Designing a nanobody against a Staphylococcus massiliensis acetyltransferase

The target is a GCN5-related N-acetyltransferase from Staphylococcus massiliensis, or possibly one domain of it. Its binding site combines a partly hydrophobic helix with a nearby stretch of short helices and loop that is rich in acidic residues.

Target sequence: MLKIADTKEALNHCFEIRKQVFVDEQGVPPSLEIDQYEDEATHVLLTEYGCPIATGRFREYKDGIKIERVAVIKSHRKLGLGKKVLDYIEYQAKSNNKTKFYLNAQTQAIPFYESLGYYKYGDVFKDAGISHYAMVKEA

Starting nanobody: EVQLVESGGGLVQPGGSLRLSCAASGGTFSKLSLGWFRQAPGKEREFVAAIIVRTGYTAYADSVKGRFTISADNSKNTAYLQMNSLKPEDTAVYYCAKIKERGYYDWGQGTLVTVSS

A model of the two together, with the target as the first chain:
């Protein structure tokens, strides 16, 4: 079940998924995982049988939205759940007349986002010690 | 803009406790992500704890987990760092910070905590 996380409990589930994936697994320093956009962003949560398994967030950005913090817990990867989260976010954005979707992809995830219609722009850069490219999709 | 004022630092014996306060003004407290950092002489400033005020979600450095607790009180526009089981290694200037974009912070003035050996 995909939903907008608008309760304290649902939001904290989103942050725990991010901690598992970005901090515990990928080694992002805890000091860099939380930022100023936590309140402004709309957070989404995927649960299965009451278990939180995937999350993402989006916020207004330039002429569209910025999609950030897309994460699926390790045990549930390669089941298309990242795509489900992105599709839900894009649907929510289109419902609010936002048709341009920005994100920063870790370099190993670029083929995944390209398969969804995103394309790279600009040069490679590091964020929290991990190489990224900016990507955009126009719908 | 948000201004941050720390207080509650002082001298304490090993095993003791202190509570630091970070009073925030000039903004909407409930919308903040706040952190505590510390800097010992000759060392880099290091992360201690963070809180997303609206949700109460907290994160801790491994070195303080189980001993320190960050909290926030919306009615007082104040974040707290409860420090228990203090060790000489905890001696530092403690800074409250408004967390901005990744890696960017607005700092308070700092408060000195000395744990005597």
């Amino acid at each position: 079940m995909l939903k907008i996380a608008d309760t304290k409990e649902a939001l904290n589930h989103c942050f725990e998924i991010r901690k598992q994936v970005f901090v515990d697994e990928q080694g992002v320093p805890p000091s860099l995982e939380i930022d100023q956009y936590e309140d402004e962003a709309t957070h989404v949560l995927l649960t299965e049988y009451g278990c939180p398994i995937a999350t993402g967030r989006f916020r207004e950005y330039k002429d569209g939205i910025k999609i950030e913090r897309v994460a699926v817990i390790k045990s549930h990867r390669k089941l298309g759940l990242g795509k489900k989260v992105l599709d839900y976010i894009e649907y929510q954005a289109k419902s609010n007349n936002k048709t341009k979707f920005y994100l920063n992809a870790q370099t190993q995830a670029i083929p995944f986002y390209e398969s969804l219609g995103y394309y790279k722009y600009g040069d490679v850069f590091k964020d929290a010690g991990i190489s990224h490219y900016a990507m955009v999709k126009e719908a | 803009e948000v201004q941050l004022v720390e207080s509650g630092g002082g001298l304490v014996q090993p095993g003791g406790s202190l509570r630091l306060s970070c009073a925030a003004s000039g903004g909407t407290f409930s919308k903040l992500s706040l952190g505590w950092f510390r800097q010992a002489p000759g060392k880099e400033r290091e992360f201690v704890a963070a809180i997303i005020v609206r949700t109460g979600y907290t994160a801790y450095a491994d070195s303080v987990k189980g001993r320190f607790t960050i909290s926030a009180d919306n009615s007082k526009n104040t974040a707290y760092l409860q420090m228990n089981s203090l060790k000489p290694e905890d001696t530092a200037v403690y800074y409250c910070a408004k967390i901005k974009e990744r890696g960017y912070y607005d700092w308070g003035q700092g408060t000195l905590v000395t744990v005597s050996s």

Residues are numbered sequentially along each chain, not by an antibody scheme. All structures and outcomes here are model predictions, untested by experiment. Each trial makes an edit to the template, the best design so far, and is judged against it.

Trial 1. Lys100Ser shortens a CDR3 residue whose backbone hydrogen-bonds to the backbone of target Gln36. The variant is predicted to bind far worse, and the model cannot place it reliably. Serine has the same backbone groups, so that bond alone does not explain the result; the lysine side chain may help shape the loop.

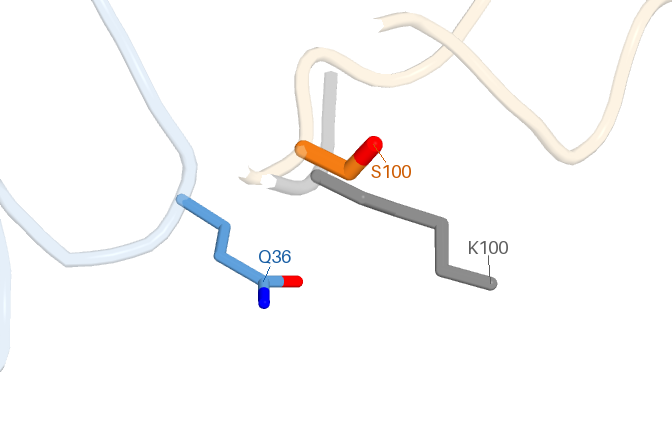
Lys100Ser near target Gln36, with the old side chain gray, the new one orange and target residues blue. Each close-up shows one of several predicted models, with close polar atoms joined by dashes; the discussion ignores those that don't recur across predictions.

Trial 2. Arg54Phe replaces a CDR2 arginine that lies against target Asp39, forming a salt bridge with it and a hydrogen bond to its backbone. The design is expected to be a stronger binder and becomes the template. Phe54 rests against target Leu11, Glu38 and Asp39, while binder Tyr57 loses its hydrogen bond to target Glu16. Covering nonpolar surface with a broad ring apparently outweighs the polar bonds given up.

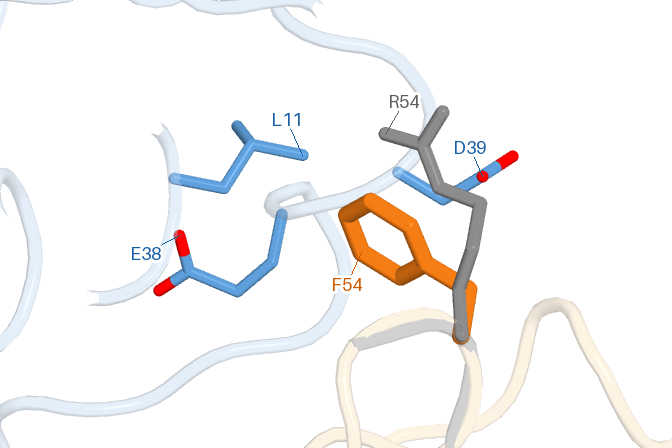
Arg54Phe with target Leu11, Glu38 and Asp39.

Trial 3. Ala59Lys puts a long, charged side chain at a CDR2 position that only grazes target Ile34. It underperforms badly in silico, and no dependable complex emerges. There may be too little room for lysine, or too little water around its charge.

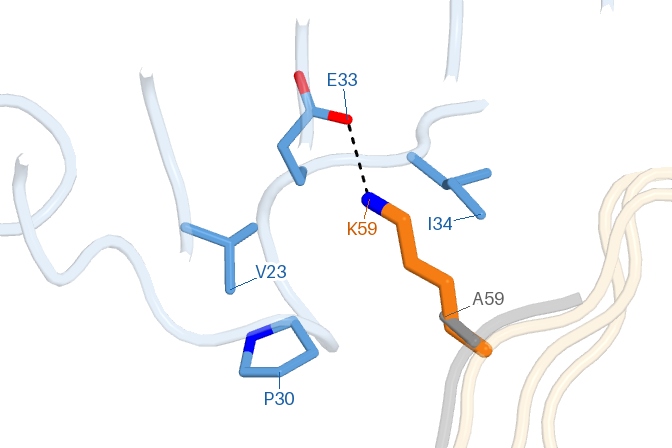
Ala59Lys with target Val23, Pro30, Glu33 and Ile34.

Trial 4. Phe54Leu exchanges the ring lying on target Leu11, Glu38 and Asp39 for a smaller aliphatic group. By the score, the result is far inferior. Leu54 reaches only Asp39, and binder Ile99 loses touch with target Ile34. Hydrophobicity alone seems insufficient without the ring's reach.

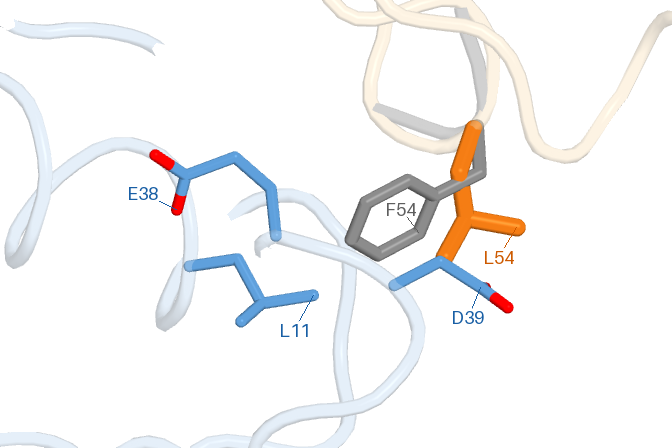
Phe54Leu with target Leu11, Glu38 and Asp39.

Trial 5. Ser33Leu alters a CDR1 serine that hydrogen-bonds to the backbone of target Asp35. The edit is predicted to destabilize the complex greatly, leaving the binding mode uncertain. Leucine has no hydroxyl to make that bond, and its bulk probably crowds the target's loop.

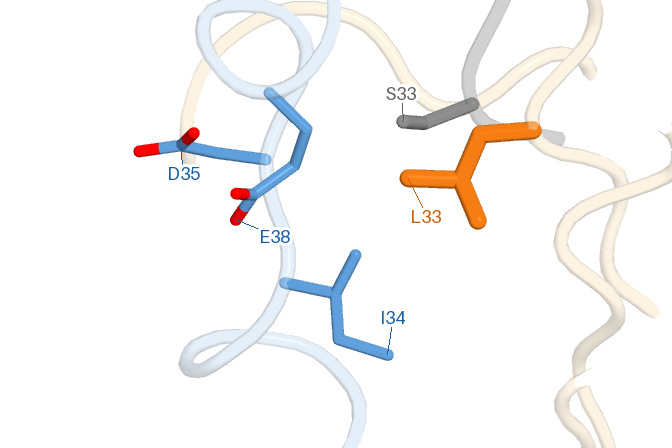
Ser33Leu with target Ile34, Asp35 and Glu38.

Trial 6. Glu101Gly removes a CDR3 side chain that both leans on target Tyr37 and hydrogen-bonds to it. A much weaker binder is expected, and the model settles on no convincing arrangement. Besides giving up those side-chain interactions, glycine may make the loop too flexible.

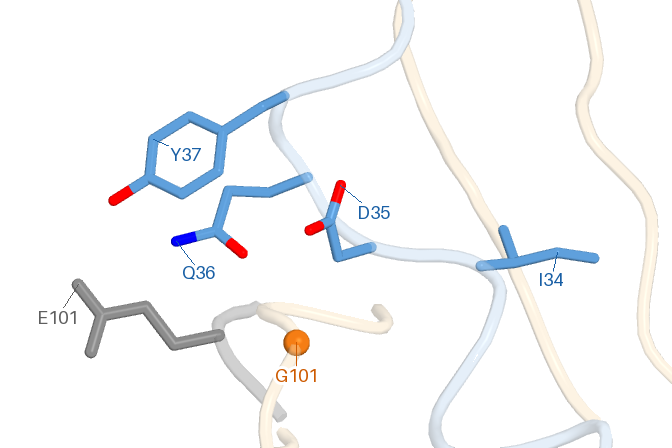
Glu101Gly beside the target loop from Ile34 to Tyr37.

Trial 7. Arg102Lys changes a CDR3 residue that contacts target Leu32 and forms a salt bridge with Asp127, close to the target's positively charged Arg69. The variant outperforms the template in silico and replaces it. Lys102 merely brushes Leu32 and Asp127, and both the salt bridge and the close approach to Arg69 are gone. Relief of repulsion may be worth more here than the ion pair.

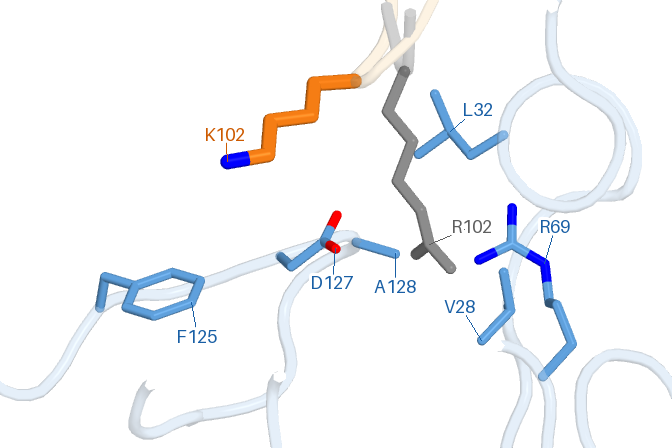
Arg102Lys with target residues including Leu32, Arg69 and Asp127.

Trial 8. Thr55Phe enlarges a CDR2 residue that sits against target Leu11 and Phe15. This design is predicted to bind worse. Phe55 keeps those neighbours and adds target Glu38, Asp39 and His43, and binder Tyr57 regains its bond to Glu16. However, binder Phe54 loses contact with Glu38, suggesting that the adjacent rings compete for space. More contacts need not mean a better fit.

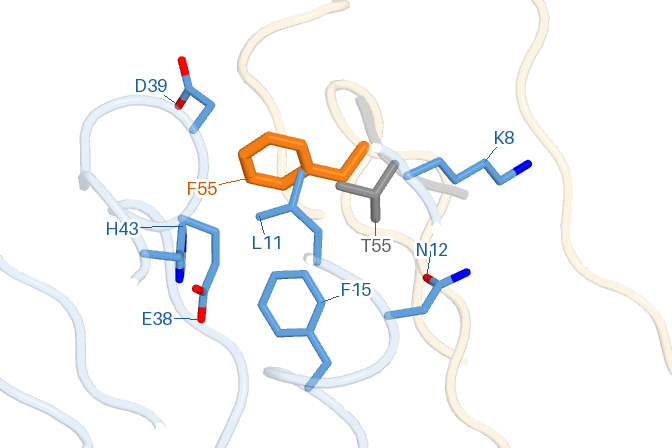
Thr55Phe with target residues including Leu11, Phe15, Glu38, Asp39 and His43.

Trial 9. Lys31Gln neutralizes a CDR1 residue resting against target Asp39. The complex is predicted to be strongly destabilized. Gln31 still touches Asp39, but the backbone hydrogen bond between binder Lys100 and target Gln36 disappears. Lysine's charge may suit this acidic surface even without a salt bridge, though the contacts do not show why CDR3 is affected.

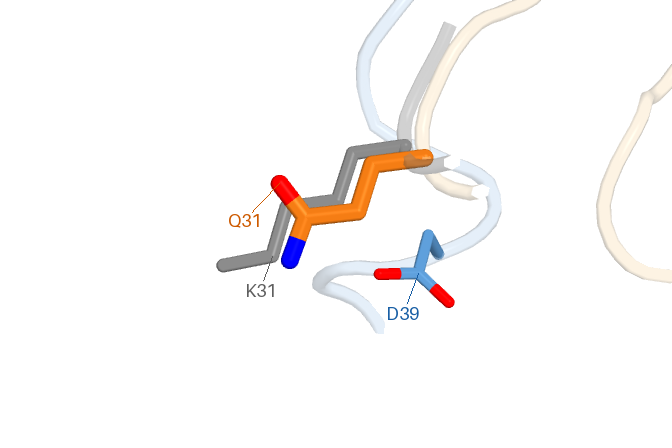
Lys31Gln beside target Asp39.

Trial 10. Glu101Phe substitutes an aromatic ring for the glutamate that contacts and hydrogen-bonds to target Tyr37. The variant is far inferior by the score. Phe101 still lies against Tyr37 but cannot make the hydrogen bond. Since glycine also fared poorly, the polar interaction is probably what this position needs.

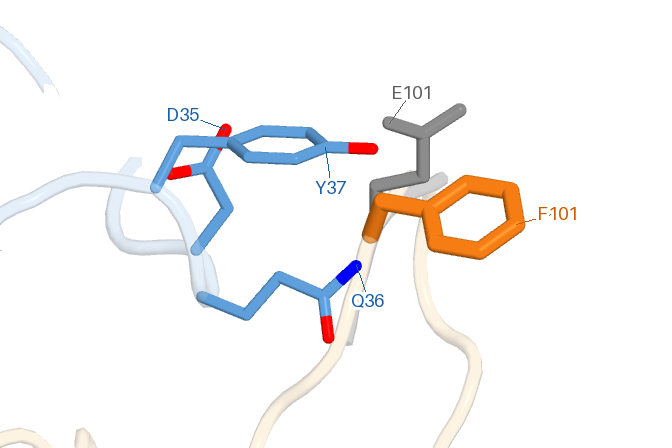
Glu101Phe with target Asp35, Gln36 and Tyr37.

Trial 11. Phe54Arg restores the original arginine in place of the ring that covers target Leu11, Glu38 and Asp39, now with Lys102 present. Predicted binding is much worse. Arg54 recovers the Asp39 salt bridge and hydrogen-bonds to the backbone of Glu38, but misses Leu11. As in trial 2, these polar bonds appear a poor substitute for the ring's packing.

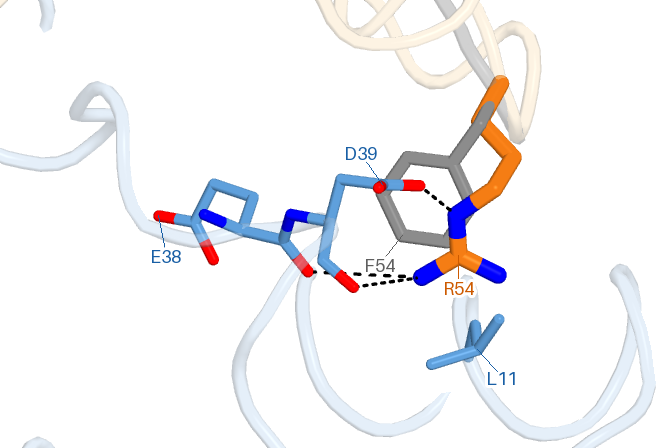
Phe54Arg with target Leu11, Glu38 and Asp39.

Trial 12. Phe54Ile places a beta-branched side chain where the ring meets target Leu11, Glu38 and Asp39. It falls far short of the template in silico. Like leucine, isoleucine touches only Asp39. Of the residues tried here, only phenylalanine spans the distance to Leu11, which likely accounts for its advantage.

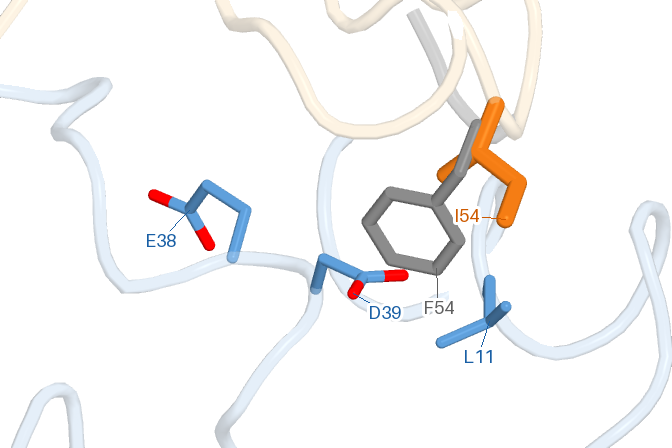
Phe54Ile with target Leu11, Glu38 and Asp39.

Trial 13. Thr55Val swaps a hydroxyl for a methyl group next to target Leu11 and Phe15. The edit is predicted to stabilize the complex and is carried forward. Val55 keeps both neighbours and also meets target Lys8. Valine is about the size of threonine, so it probably suits this nonpolar patch without the crowding inferred for phenylalanine.

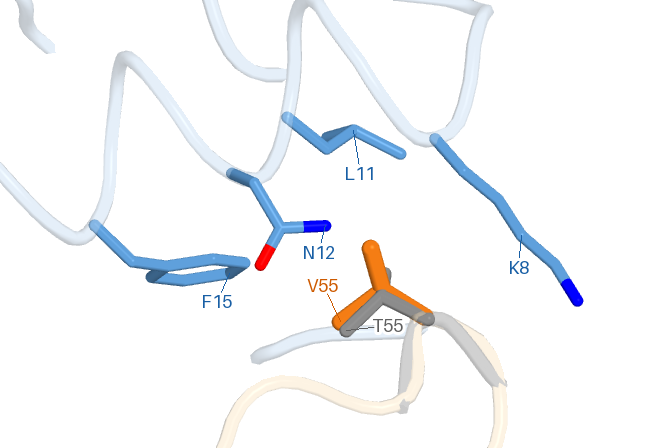
Thr55Val with target Lys8, Leu11, Asn12 and Phe15.

Trial 14. Tyr57Glu puts an acid in place of a CDR2 ring lying against target Phe15, Glu16 and Ile34. The design is expected to be a far weaker binder. Glu57 keeps the Phe15 contact and forms a salt bridge with target Lys19, which also gains a hydrogen bond to the backbone of binder Thr58 and is no longer close to binder Lys65. These gains apparently cannot offset losing the Ile34 contact and placing a negative charge near Glu16.

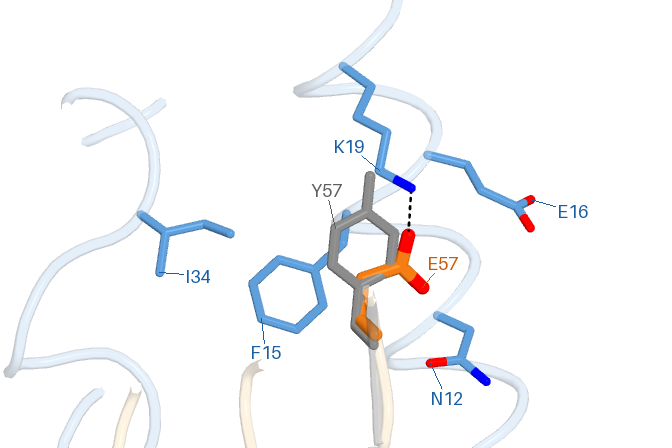
Tyr57Glu with target Asn12, Phe15, Glu16, Lys19 and Ile34.

Trial 15. Ile99Ser makes a CDR3 residue that rests on target Ile34 small and polar. The variant is predicted to bind far worse, with no trustworthy placement on the target. Serine probably leaves a gap where the isoleucines shielded each other from water.

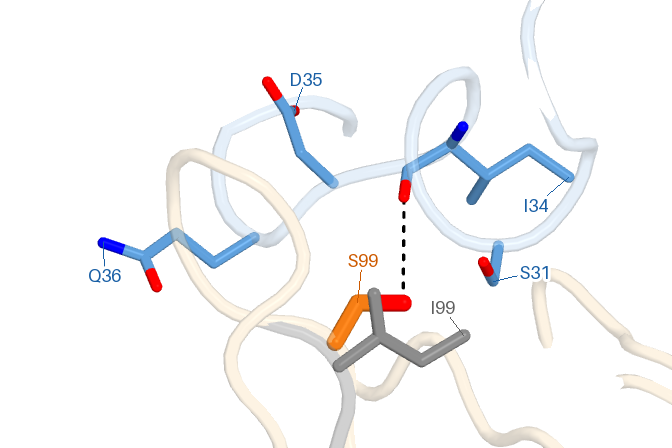
Ile99Ser with target Ser31, Ile34, Asp35 and Gln36.

Trial 16. Tyr57Ile replaces the ring contacting target Phe15, Glu16 and Ile34 with a compact hydrophobic group. It underperforms by a wide margin in silico. Ile57 touches only target Asn12 and Phe15; meanwhile binder Val55 loses Phe15 and binder Ile99 loses Ile34. Both replacements for tyrosine fail to reach Ile34, suggesting that its ring ties the helix and loop surfaces together.

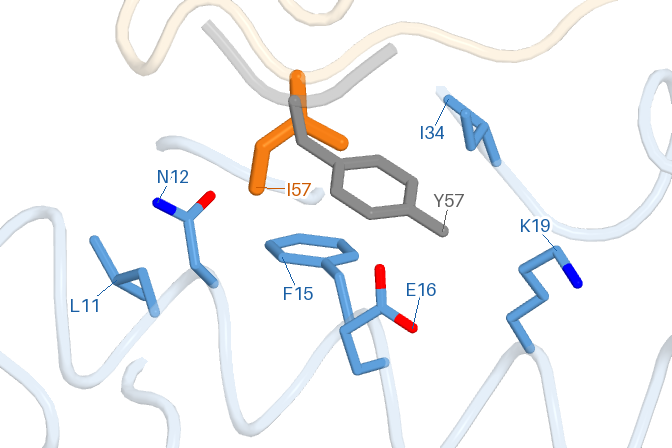
Tyr57Ile with target residues including Asn12, Phe15, Glu16 and Ile34.

The best design is the one from trial 13, carrying Arg54Phe/Thr55Val/Arg102Lys. It is predicted to bind far better than the starting nanobody, and its modelled interface is confident.

Final sequence: EVQLVESGGGLVQPGGSLRLSCAASGGTFSKLSLGWFRQAPGKEREFVAAIIVFVGYTAYADSVKGRFTISADNSKNTAYLQMNSLKPEDTAVYYCAKIKEKGYYDWGQGTLVTVSS

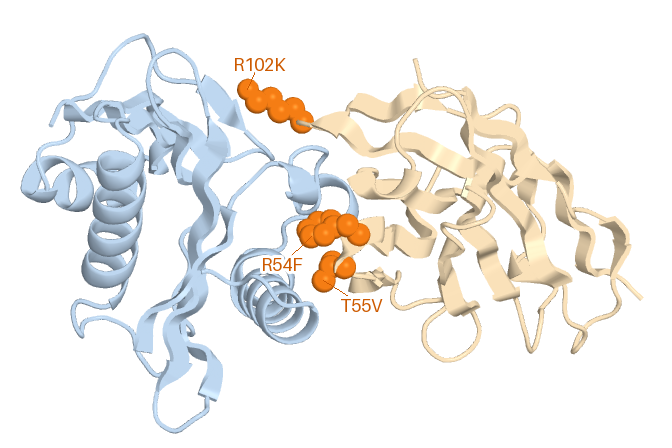
The final complex, with the target pale blue, the binder pale orange and the side chains changed by Arg54Phe/Thr55Val/Arg102Lys as orange spheres.

The predictions favor a binder that covers target Leu11, Phe15 and Ile34 with well-fitted nonpolar groups: aromatic rings at binder positions 54 and 57, a small valine at 55 and isoleucine at 99. Along the target's acidic stretch, they favor keeping binder Ser33 for the Asp35 backbone, Glu101 for Tyr37, Lys31 beside Asp39 and Lys100 opposite Gln36. Binder Ile52 also contacts Phe15 and Ile34, and Phe37, Phe47 and Tyr105 gather around target Ser31, but these positions were not varied.

At binder position 102, near target Arg69, the predictions prefer lysine to arginine. They argue against long or bulky side chains at 33, 55 and 59, against aliphatic substitutes for the rings at 54 and 57, and against trading either ring's packing for a salt bridge.